Scientist: The target is the ascorbate-specific PTS system EIIA component from Coriobacteriia, or possibly one domain of it: MLKDLLTTDLVSIGAHAEDWREAVRVAGGLLERAGKCDSSYTDAMIASVEKFGPYMVLEEGIAMPHAQSDGNVSEPGICVVTLAEPVKFGHEEFDPVRVLIGICAPDPKAHLAALSELSVIFECEDVVDRLCACKSAEEVLATIEALL

The starting nanobody, numbered sequentially along the chain, is: QVQLQESGGGLVQAGGSLRLSCAASERTFRAPLIGWFRQGPGKEREFAAAITWNGDLTYYADSVKGRFTISRDNDKNTVYLQMNSLKPDDTAVYYCAAMLLFYEDQVGRPEEYLYWGQGTQVTVSS

Backbone model:
């Protein structure tokens, strides 16, 4: 469940990033500081985009950075980053990105329930605008709860 | 709203061919990976083939390599499974599915796919 994974320390509002690599590091940094993974997982998320392209840009303005864990993720984690300025990931249809939802899990099935809830949120047409209008981590959590 | 809808199943003689279609909603067609699974009588659902969002990578189960070809048509938001040299063991309900998180080594795991179609029956007679 998203509410069990997403806490105020896993939200960054108005983050600055010059490119998609910096944006992914902001998301990875939240997960690292919360003790969910180490920096090698963040490196893996960047490497995955370099290898496979911007497959994680799933909706207009939303990217969901994730990677295969390899002993570098201790707990399931989800973070939310709103960007001060939009960032291009190279996706032909859905760029630029304004929101990142970073995801880690020690085992892929550890996040299935939360992923199901995220898919509901992505069906909301104004979700990016609503999240980017939030002025606090508490507002982000409340916005997400209201969409579920 | 229907996310994925299969069509093109039917009855075919061994050695014959069928082409399955998976029509996707605009959102679901952009998923990182869309694939086909199949479930034979009394069997578990098993992986057949998958294709990435941009078409650059395809994946096949060993049992179908060389006989099945997965492709996508971006103008129609449709993924196809061309099945040639069909065998009675290919008899199954074929499901289209979409993966929201892409883990390359997990493409064969049905539990990693979030959206599923209703299935289309393929029956191969001897």
């Amino acid at each position: 469940m998203l509410k069990d994974l997403l806490t105020t320390d896993l939200v960054s509002i108005g983050a600055h990033a010059e490119d998609w690599r910096e944006a992914v590091r902001v998301a990875g940094g939240l997960l690292e500081r919360a003790g969910k993974c180490d920096s090698s997982y963040t490196d893996a998320m960047i490497a995955s985009v370099e290898k496979f392209g911007p497959y994680m840009v799933l909706e207009e303005g939303i990217a969901m950075p994730h990677a295969q864990s390899d002993g570098n993720v201790s707990e399931p984690g989800i973070c939310v980053v709103t960007l001060a300025e939009p960032v291009k990931f190279g996706h032909e249809e859905f760029d630029p990105v304004r929101v990142l939802i970073g995801i880690c899990a020690p085992d892929p099935k550890a996040h299935l329930a939360a992923l199901s809830e995220l898919s509901v949120i992505f069906e909301c047409e104004d979700v990016v605008d609503r999240l980017c209008a939030c002025k606090s981590a508490e507002e982000v959590l409340a916005t997400i709860e209201a969409l579920l | 709203q229907v996310q994925l809808q299969e069509s093109g199943g039917g009855l075919v003689q061994a050695g014959g061919s069928l082409r399955l279609s998976c029509a996707a909603s605009e959102r679901t067609f952009r998923a990182p990976l869309i694939g086909w699974f199949r479930q034979g009588p009394g069997k578990e659902r098993e992986f057949a083939a998958a294709i990435t969002w941009n078409g650059d990578l395809t994946y096949y189960a060993d049992s179908v390599k060389g006989r099945f070809t997965i492709s996508r048509d971006n103008d129609k938001n449709t993924v196809y499974l061309q099945m040639n040299s069909l065998k009675p063991d290919d008899t199954a309900v074929y499901y289209c599915a979409a993966m929201l998180l892409f883990y390359e080594d997990q493409v064969g795991r049905p539990e990693e796919y979030l959206y599923w179609g209703q299935g289309t029956q393929v029956t191969v007679s001897s």

Colleague: Every structure and binding outcome here comes from computation, with no experimental measurement behind it.

Scientist: What does R27S/P32R do in the binder's CDR1?

Colleague: Predicted binding is weaker, so the starting design stays. Binder R27 forms a salt bridge with target E59 and lies against E123, whereas the short serine makes no lasting contact. Binder R32 keeps proline's contact with target L58 and hydrogen-bonds to the V57 backbone, but gives up Y55. Either replacement could be responsible.

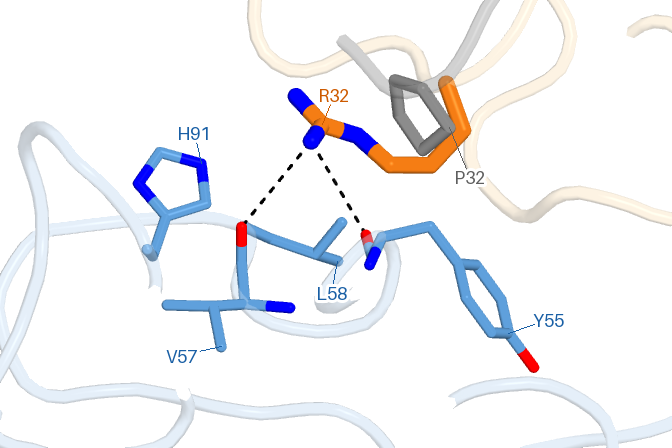
P32R beside target Y55, V57, L58 and H91, with the old side chain gray, the new one orange and target residues blue. These views use one predicted model apiece and draw its polar contacts as dashes; the discussion ignores those that don't recur across predictions.

Scientist: How about L100W/F102I in CDR3?

Colleague: That variant is predicted to bind worse, and it is set aside. Binder W100 still meets target L58 but trades L115 for S119 and F122. Binder I102 preserves phenylalanine's contacts with target F52 and Y55, and its backbone hydrogen bond to H66. The original shapes may fit these largely nonpolar surfaces better, though the contacts show no clear culprit.

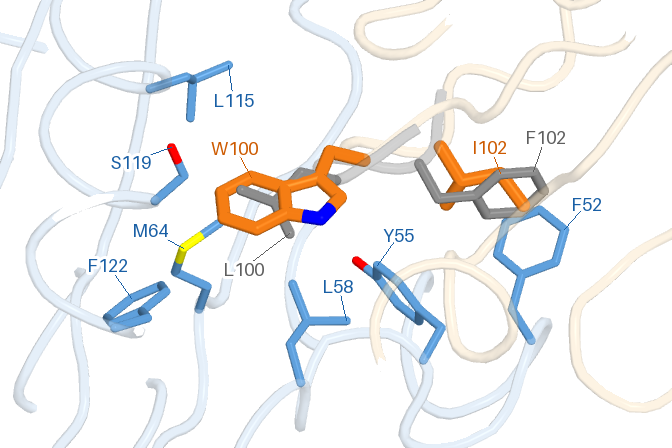
L100W/F102I with target F52, Y55, L58, M64, L115, S119 and F122.

Scientist: And R27F by itself?

Colleague: It is predicted to boost binding and becomes the current lead. The ring still lies against target E59 and E123 and also reaches S119 and F122. Position 27 loses its salt bridge, but binder R30 switches from target E93 to E59. Covering the nonpolar F122 while a neighbor pairs with the charge plausibly explains the gain.

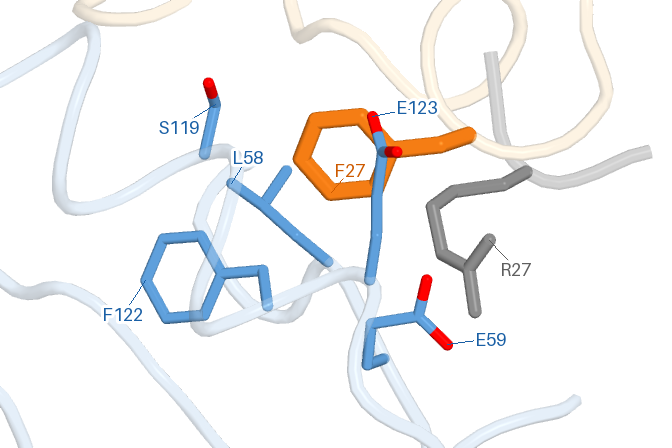
R27F with target L58, E59, S119, F122 and E123.

Scientist: What happens with A31L, also in CDR1?

Colleague: Predicted binding is about the same, so it is not kept. Alanine has no consistent contact, and leucine reaches target L58. However, binder L100 loses L58, which suggests that one hydrophobic contact simply substitutes for another.

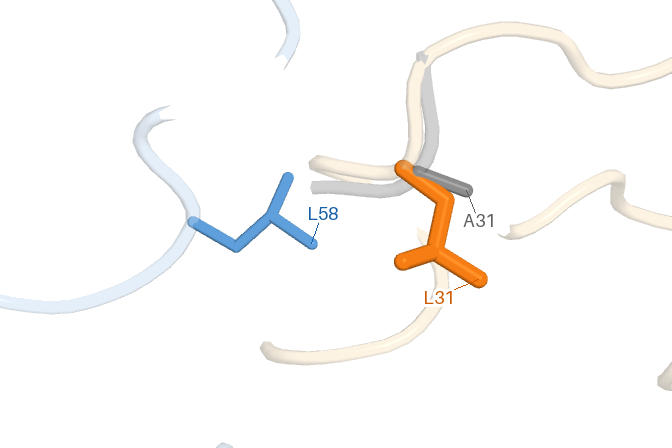
A31L beside target L58.

Scientist: What about A31L/Q106Y, which adds a CDR3 replacement?

Colleague: This is expected to be a stronger binder, and both replacements join F27 in the current lead. Binder L31 again takes target L58 from binder L100. Binder Q106 only grazes target Q68, while tyrosine rests against both Q68 and P108. Since A31L alone is neutral, the tyrosine probably supplies the gain, and aromatic rings often sit well against proline.

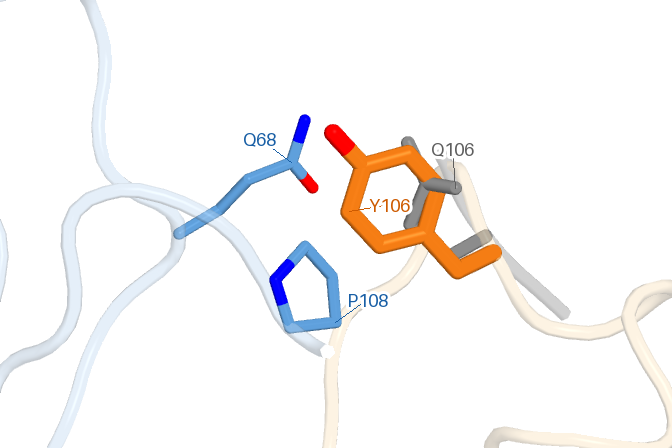
Q106Y with target Q68 and P108.

Scientist: How does F27N/Y106Q fare?

Colleague: By the model it is less likely to bind, so the current lead stands. Binder N27 gives up target F122 and only brushes E59 and E123. Restoring glutamine at 106 removes the contact with target P108, and binder W53 loses a hydrogen bond to the target's F52 backbone. Both replacements cover less surface, so they may share the cost.

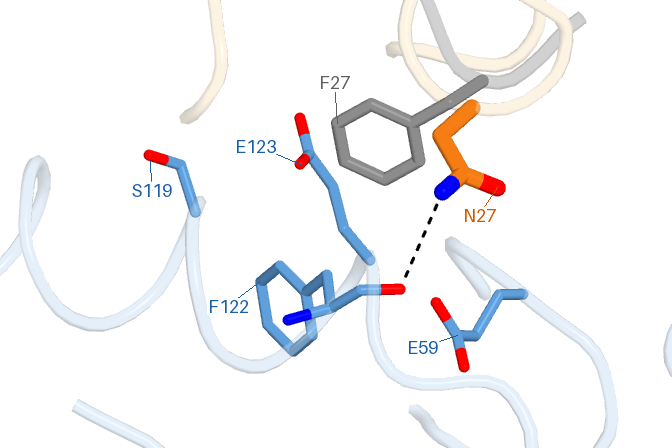
F27N with target E59, S119, F122 and E123.

Scientist: And Y106E alone?

Colleague: Predicted binding hardly changes, and tyrosine stays. Glutamate loses target Q68 but still lies against P108, while binder R109 comes near the like-charged target K109. A ring is apparently not essential here, and reaching P108 may matter more.

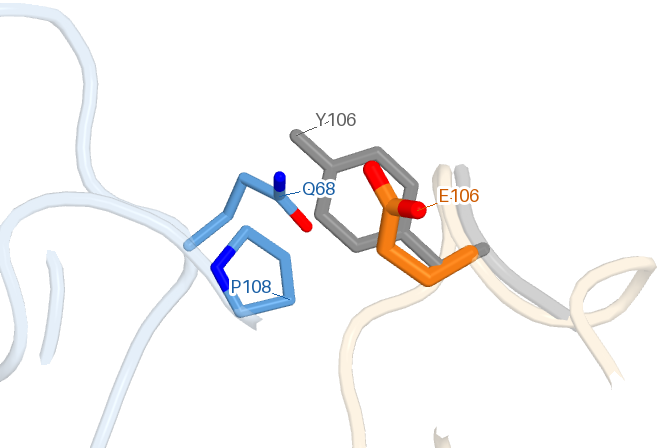
Y106E with target Q68 and P108.

Scientist: What comes of P32L/L101F?

Colleague: Predicted binding is far weaker, and neither is kept. Binder L32 touches target L58 in place of Y55. Binder F101 retains leucine's contacts with target M64, H66, I103 and L115, but exchanges H111 for P108. The whole pose shifts: binder T28 and F29 gain contacts, while F27, R30 and L31 lose target F122, F94 and L58, respectively. Added bulk or the loss of proline's rigidity could be reseating the binder.

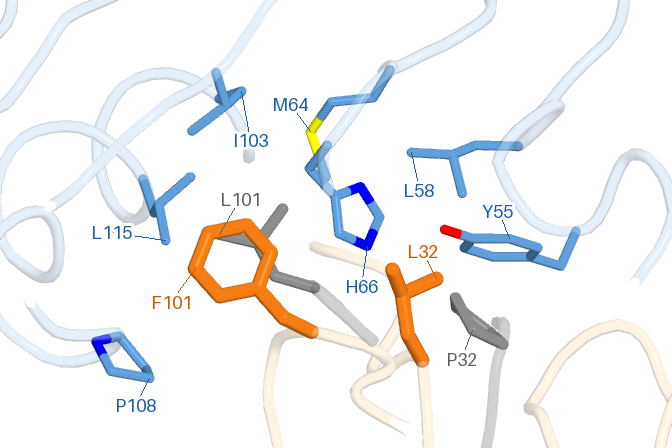
P32L/L101F with target Y55, L58, M64, H66, I103, P108 and L115.

Scientist: What about Y59F in CDR2 with E104Q in CDR3?

Colleague: Y59F/E104Q is predicted to diminish binding, so it is dropped. Binder Y59 has only a glancing contact with target F52, which phenylalanine loses. Binder Q104 stays against F52 but, being neutral, cannot form glutamate's salt bridge with target K51. That charge pair seems the likelier cause, though it is not tested separately.

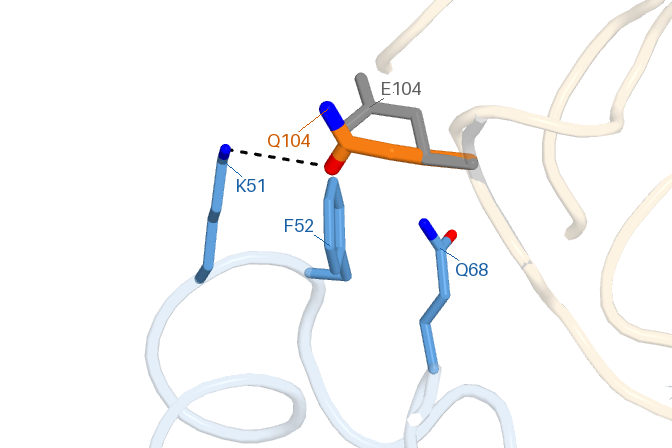
E104Q with target K51, F52 and Q68.

Scientist: How does R30I/L31Y do in CDR1?

Colleague: It is expected to be a much weaker binder, leaving the current lead in place. Binder R30 forms a salt bridge with target E59, hydrogen-bonds to the L58 backbone and lies against L58 and F94. Isoleucine can make neither polar interaction and merely skims L58. Binder Y31 loses L58, and F27 loses target F122, so the loop seems to give up much of its hold.

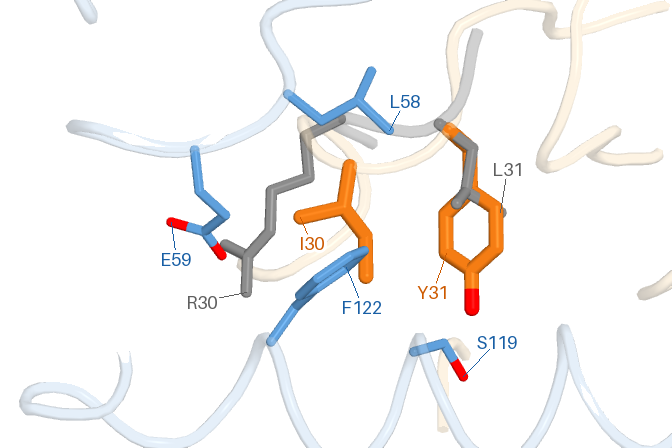
R30I/L31Y with target L58, E59, S119 and F122, the old binder laid onto the new pose.

Scientist: And F27R/L101V?

Colleague: Predicted binding is stronger, and this becomes the current lead, still carrying L31 and Y106. Binder R27 trades target F122 for the E59 salt bridge and contact with E123. Binder V101 keeps target H66 and L115 but releases M64, I103 and H111. Meanwhile binder Y103 settles against H111, binder E104 gains a backbone hydrogen bond to target Q68, and L31 loses target L58. Valine may let CDR3 sit better, especially as phenylalanine outdoes arginine at 27 earlier, but the two replacements are not separated.

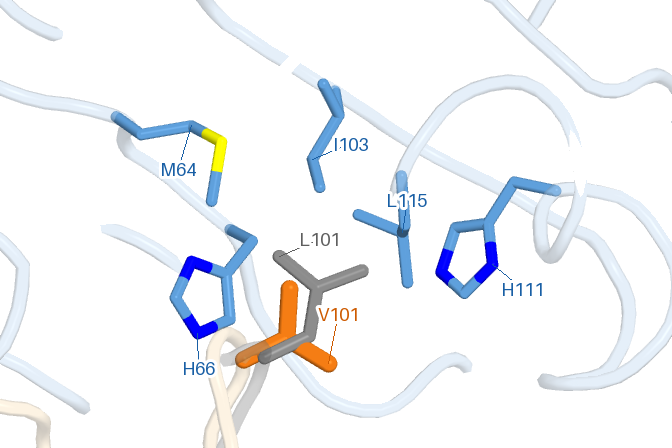
L101V with target M64, H66, I103, H111 and L115.

Scientist: What does V101F do on its own?

Colleague: It is predicted to bind worse, so valine remains. The ring adds target M64, I103, H111 and L118 to valine's H66 and L115. Yet binder Y103 loses target P108, and E104 loses its backbone bond to target Q68. A large residue here seems to gain contacts at the expense of the rest of the loop.

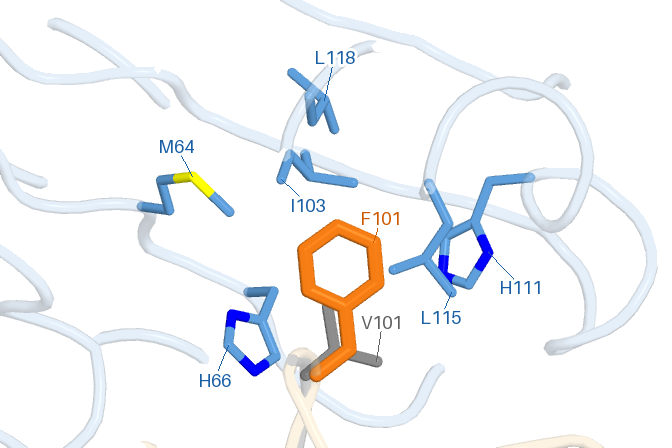
V101F with target M64, H66, I103, H111, L115 and L118.

Scientist: How about L100T/Y106I?

Colleague: The model makes this variant far less likely to bind, and it is discarded. In the current lead, binder L100 nestles among target L58, M64, L115, S119 and F122. Threonine, shorter and more polar, only brushes L58, M64 and L115. Binder I106 keeps target P108 without Q68, and the salt bridge from binder E104 to target K51 disappears. Because Y106E tolerates losing Q68, I suspect the underfilled hydrophobic patch most.

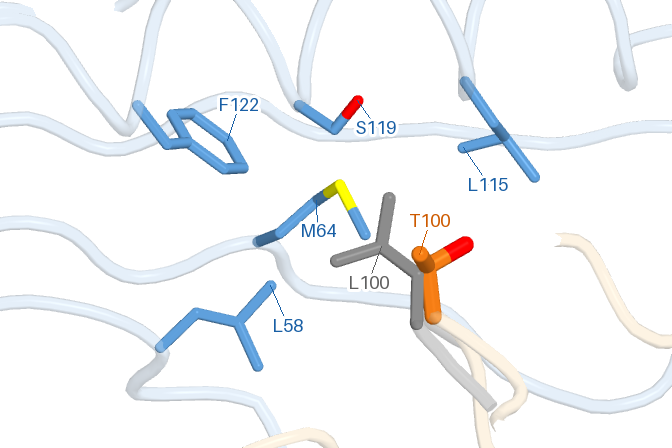
L100T with target L58, M64, L115, S119 and F122.

Scientist: What is the result of P32G/Y103V?

Colleague: It is predicted to diminish binding sharply, so neither carries forward. Glycine loses proline's contacts with target Y55 and L58 and probably loosens CDR1. Binder Y103 spans target H66, A67, Q68, P108 and H111, hydrogen-bonding to H111, whereas valine reaches only Q68. Both replacements strip away contact, and their shares are unclear.

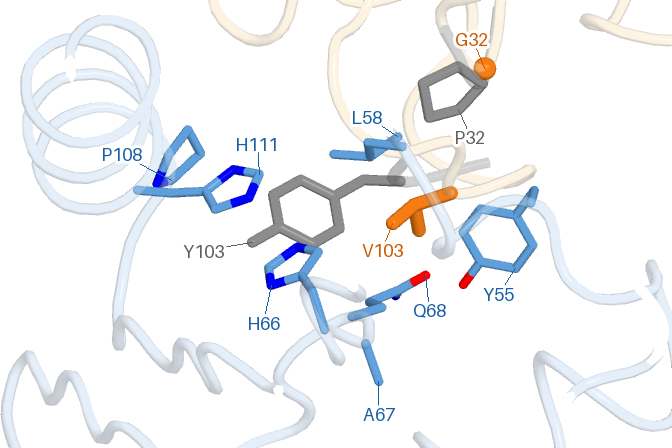
P32G/Y103V with target Y55, L58, H66, A67, Q68, P108 and H111.

Scientist: And Y59P/Y103E?

Colleague: Predicted binding is much weaker, and the current lead holds. Binder E103 keeps target Q68 and a hydrogen bond to H111, but loses H66, A67 and P108. The hydrogen bond may be no substitute for the ring's broad surface. Binder P59 loses just a faint contact with target F52, though proline could also distort the binder's backbone.

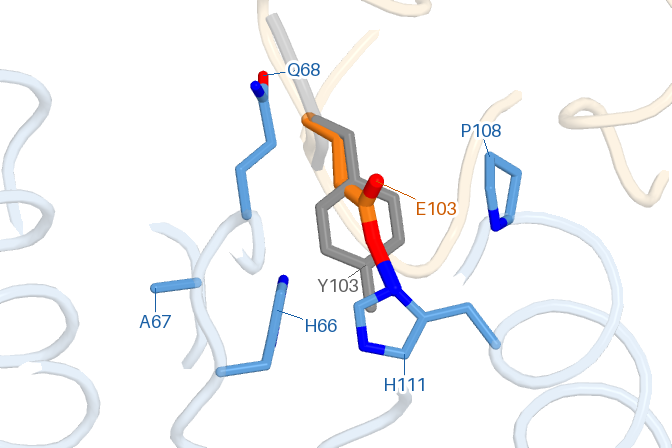
Y103E with target H66, A67, Q68, P108 and H111.

Scientist: What about L100R/Y106R?

Colleague: This variant is predicted to bind far worse and is not kept. Binder R100 still reaches target L58, M64 and F122 and hydrogen-bonds to S119, but loses L115. Binder R106 retains only target P108, and binder Y103 no longer lies against target H111. Putting a charge into the hydrophobic patch is a plausible cost, though either arginine could contribute.

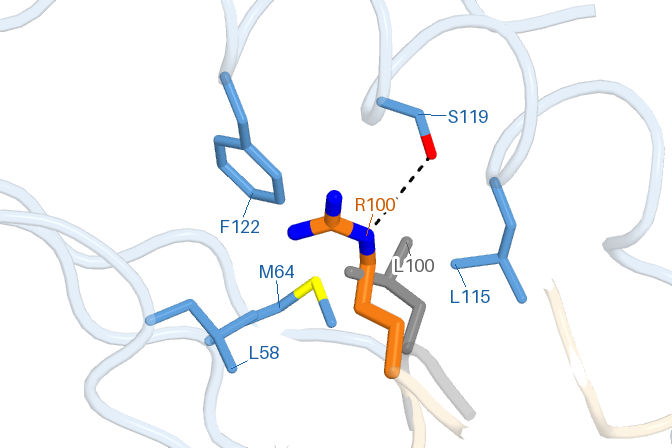
L100R with target L58, M64, L115, S119 and F122.

Scientist: How does R27Y/Y103L compare?

Colleague: It is expected to bind about as well, so the current lead is unchanged. Binder Y27 forfeits the salt bridge but covers target E59, F122 and E123. Binder L103 keeps target Q68 and P108 while losing H66, A67 and H111. Unlike valine or glutamate, leucine reaches P108, which may be why it is tolerated. A gain at 27 could also mask a loss at 103.

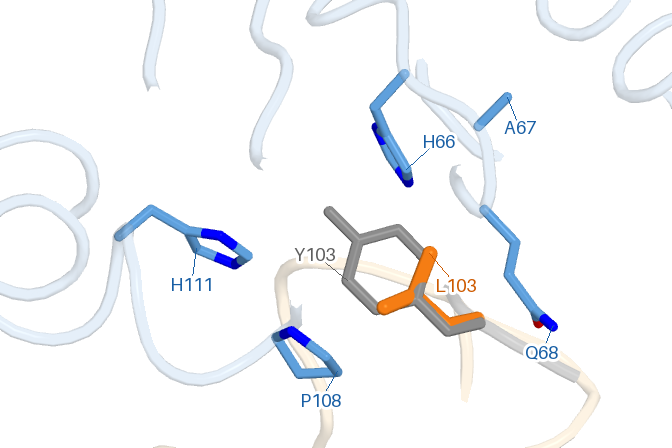
Y103L with target H66, A67, Q68, P108 and H111.

Scientist: And L57Y/L114F, in CDR2 and CDR3?

Colleague: The pair is predicted to boost binding and becomes the current lead. Binder Y57 keeps leucine's contact with target F52 and adds K51. Binder L114 only skims target L115, S116 and S119, while phenylalanine sits firmly against that helix. Binder R27 also gains a hydrogen bond to the target's F122 backbone, although a few CDR3 contacts lapse. Larger rings seem to fill space at the interface's edges, but neither can be credited alone.

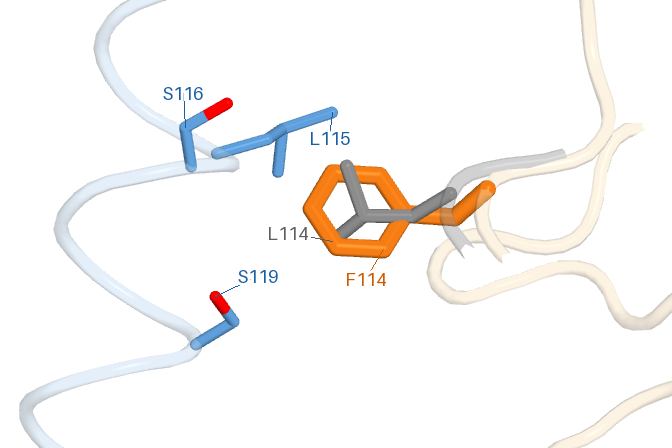
L114F with target L115, S116 and S119.

Scientist: Which design is best overall?

Colleague: That one, carrying A31L/L57Y/L101V/Q106Y/L114F, with arginine back at 27. It is predicted to bind far better than the start, and its interface is modelled with confidence. Its sequence is: QVQLQESGGGLVQAGGSLRLSCAASERTFRLPLIGWFRQGPGKEREFAAAITWNGDYTYYADSVKGRFTISRDNDKNTVYLQMNSLKPDDTAVYYCAAMLVFYEDYVGRPEEYFYWGQGTQVTVSS

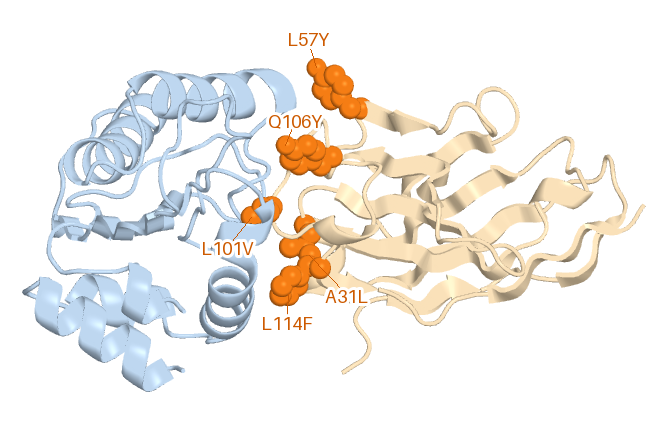
The final complex, with the target pale blue, the binder pale orange and side chains that differ from the start as orange spheres.

Scientist: So what does this target want from a binder?

Colleague: The predictions favor a hydrophobic CDR3 center: leucine at binder 100 and a compact valine at 101, against target L115 and H66. Binder F102 and W53 cover target F52 and Y55, and P32 meets Y55 and L58. Binder 103 and 106 do well with side chains that reach target P108, tyrosine being the one retained at both. Rings at binder 57 and 114 are favored as a pair.

Around that center, the predictions favor complementary charges, with binder E104 facing target K51 and R30 facing E59 or E93. Binder 27 suits arginine or an aromatic ring near target E59, F122 and E123.

They argue against phenylalanine at binder 101. With less certainty, since these replacements come in pairs, they also disfavor small residues at 27, threonine, arginine or tryptophan at 100, valine or glutamate at 103, replacing P32, and removing the charge at 30 or 104.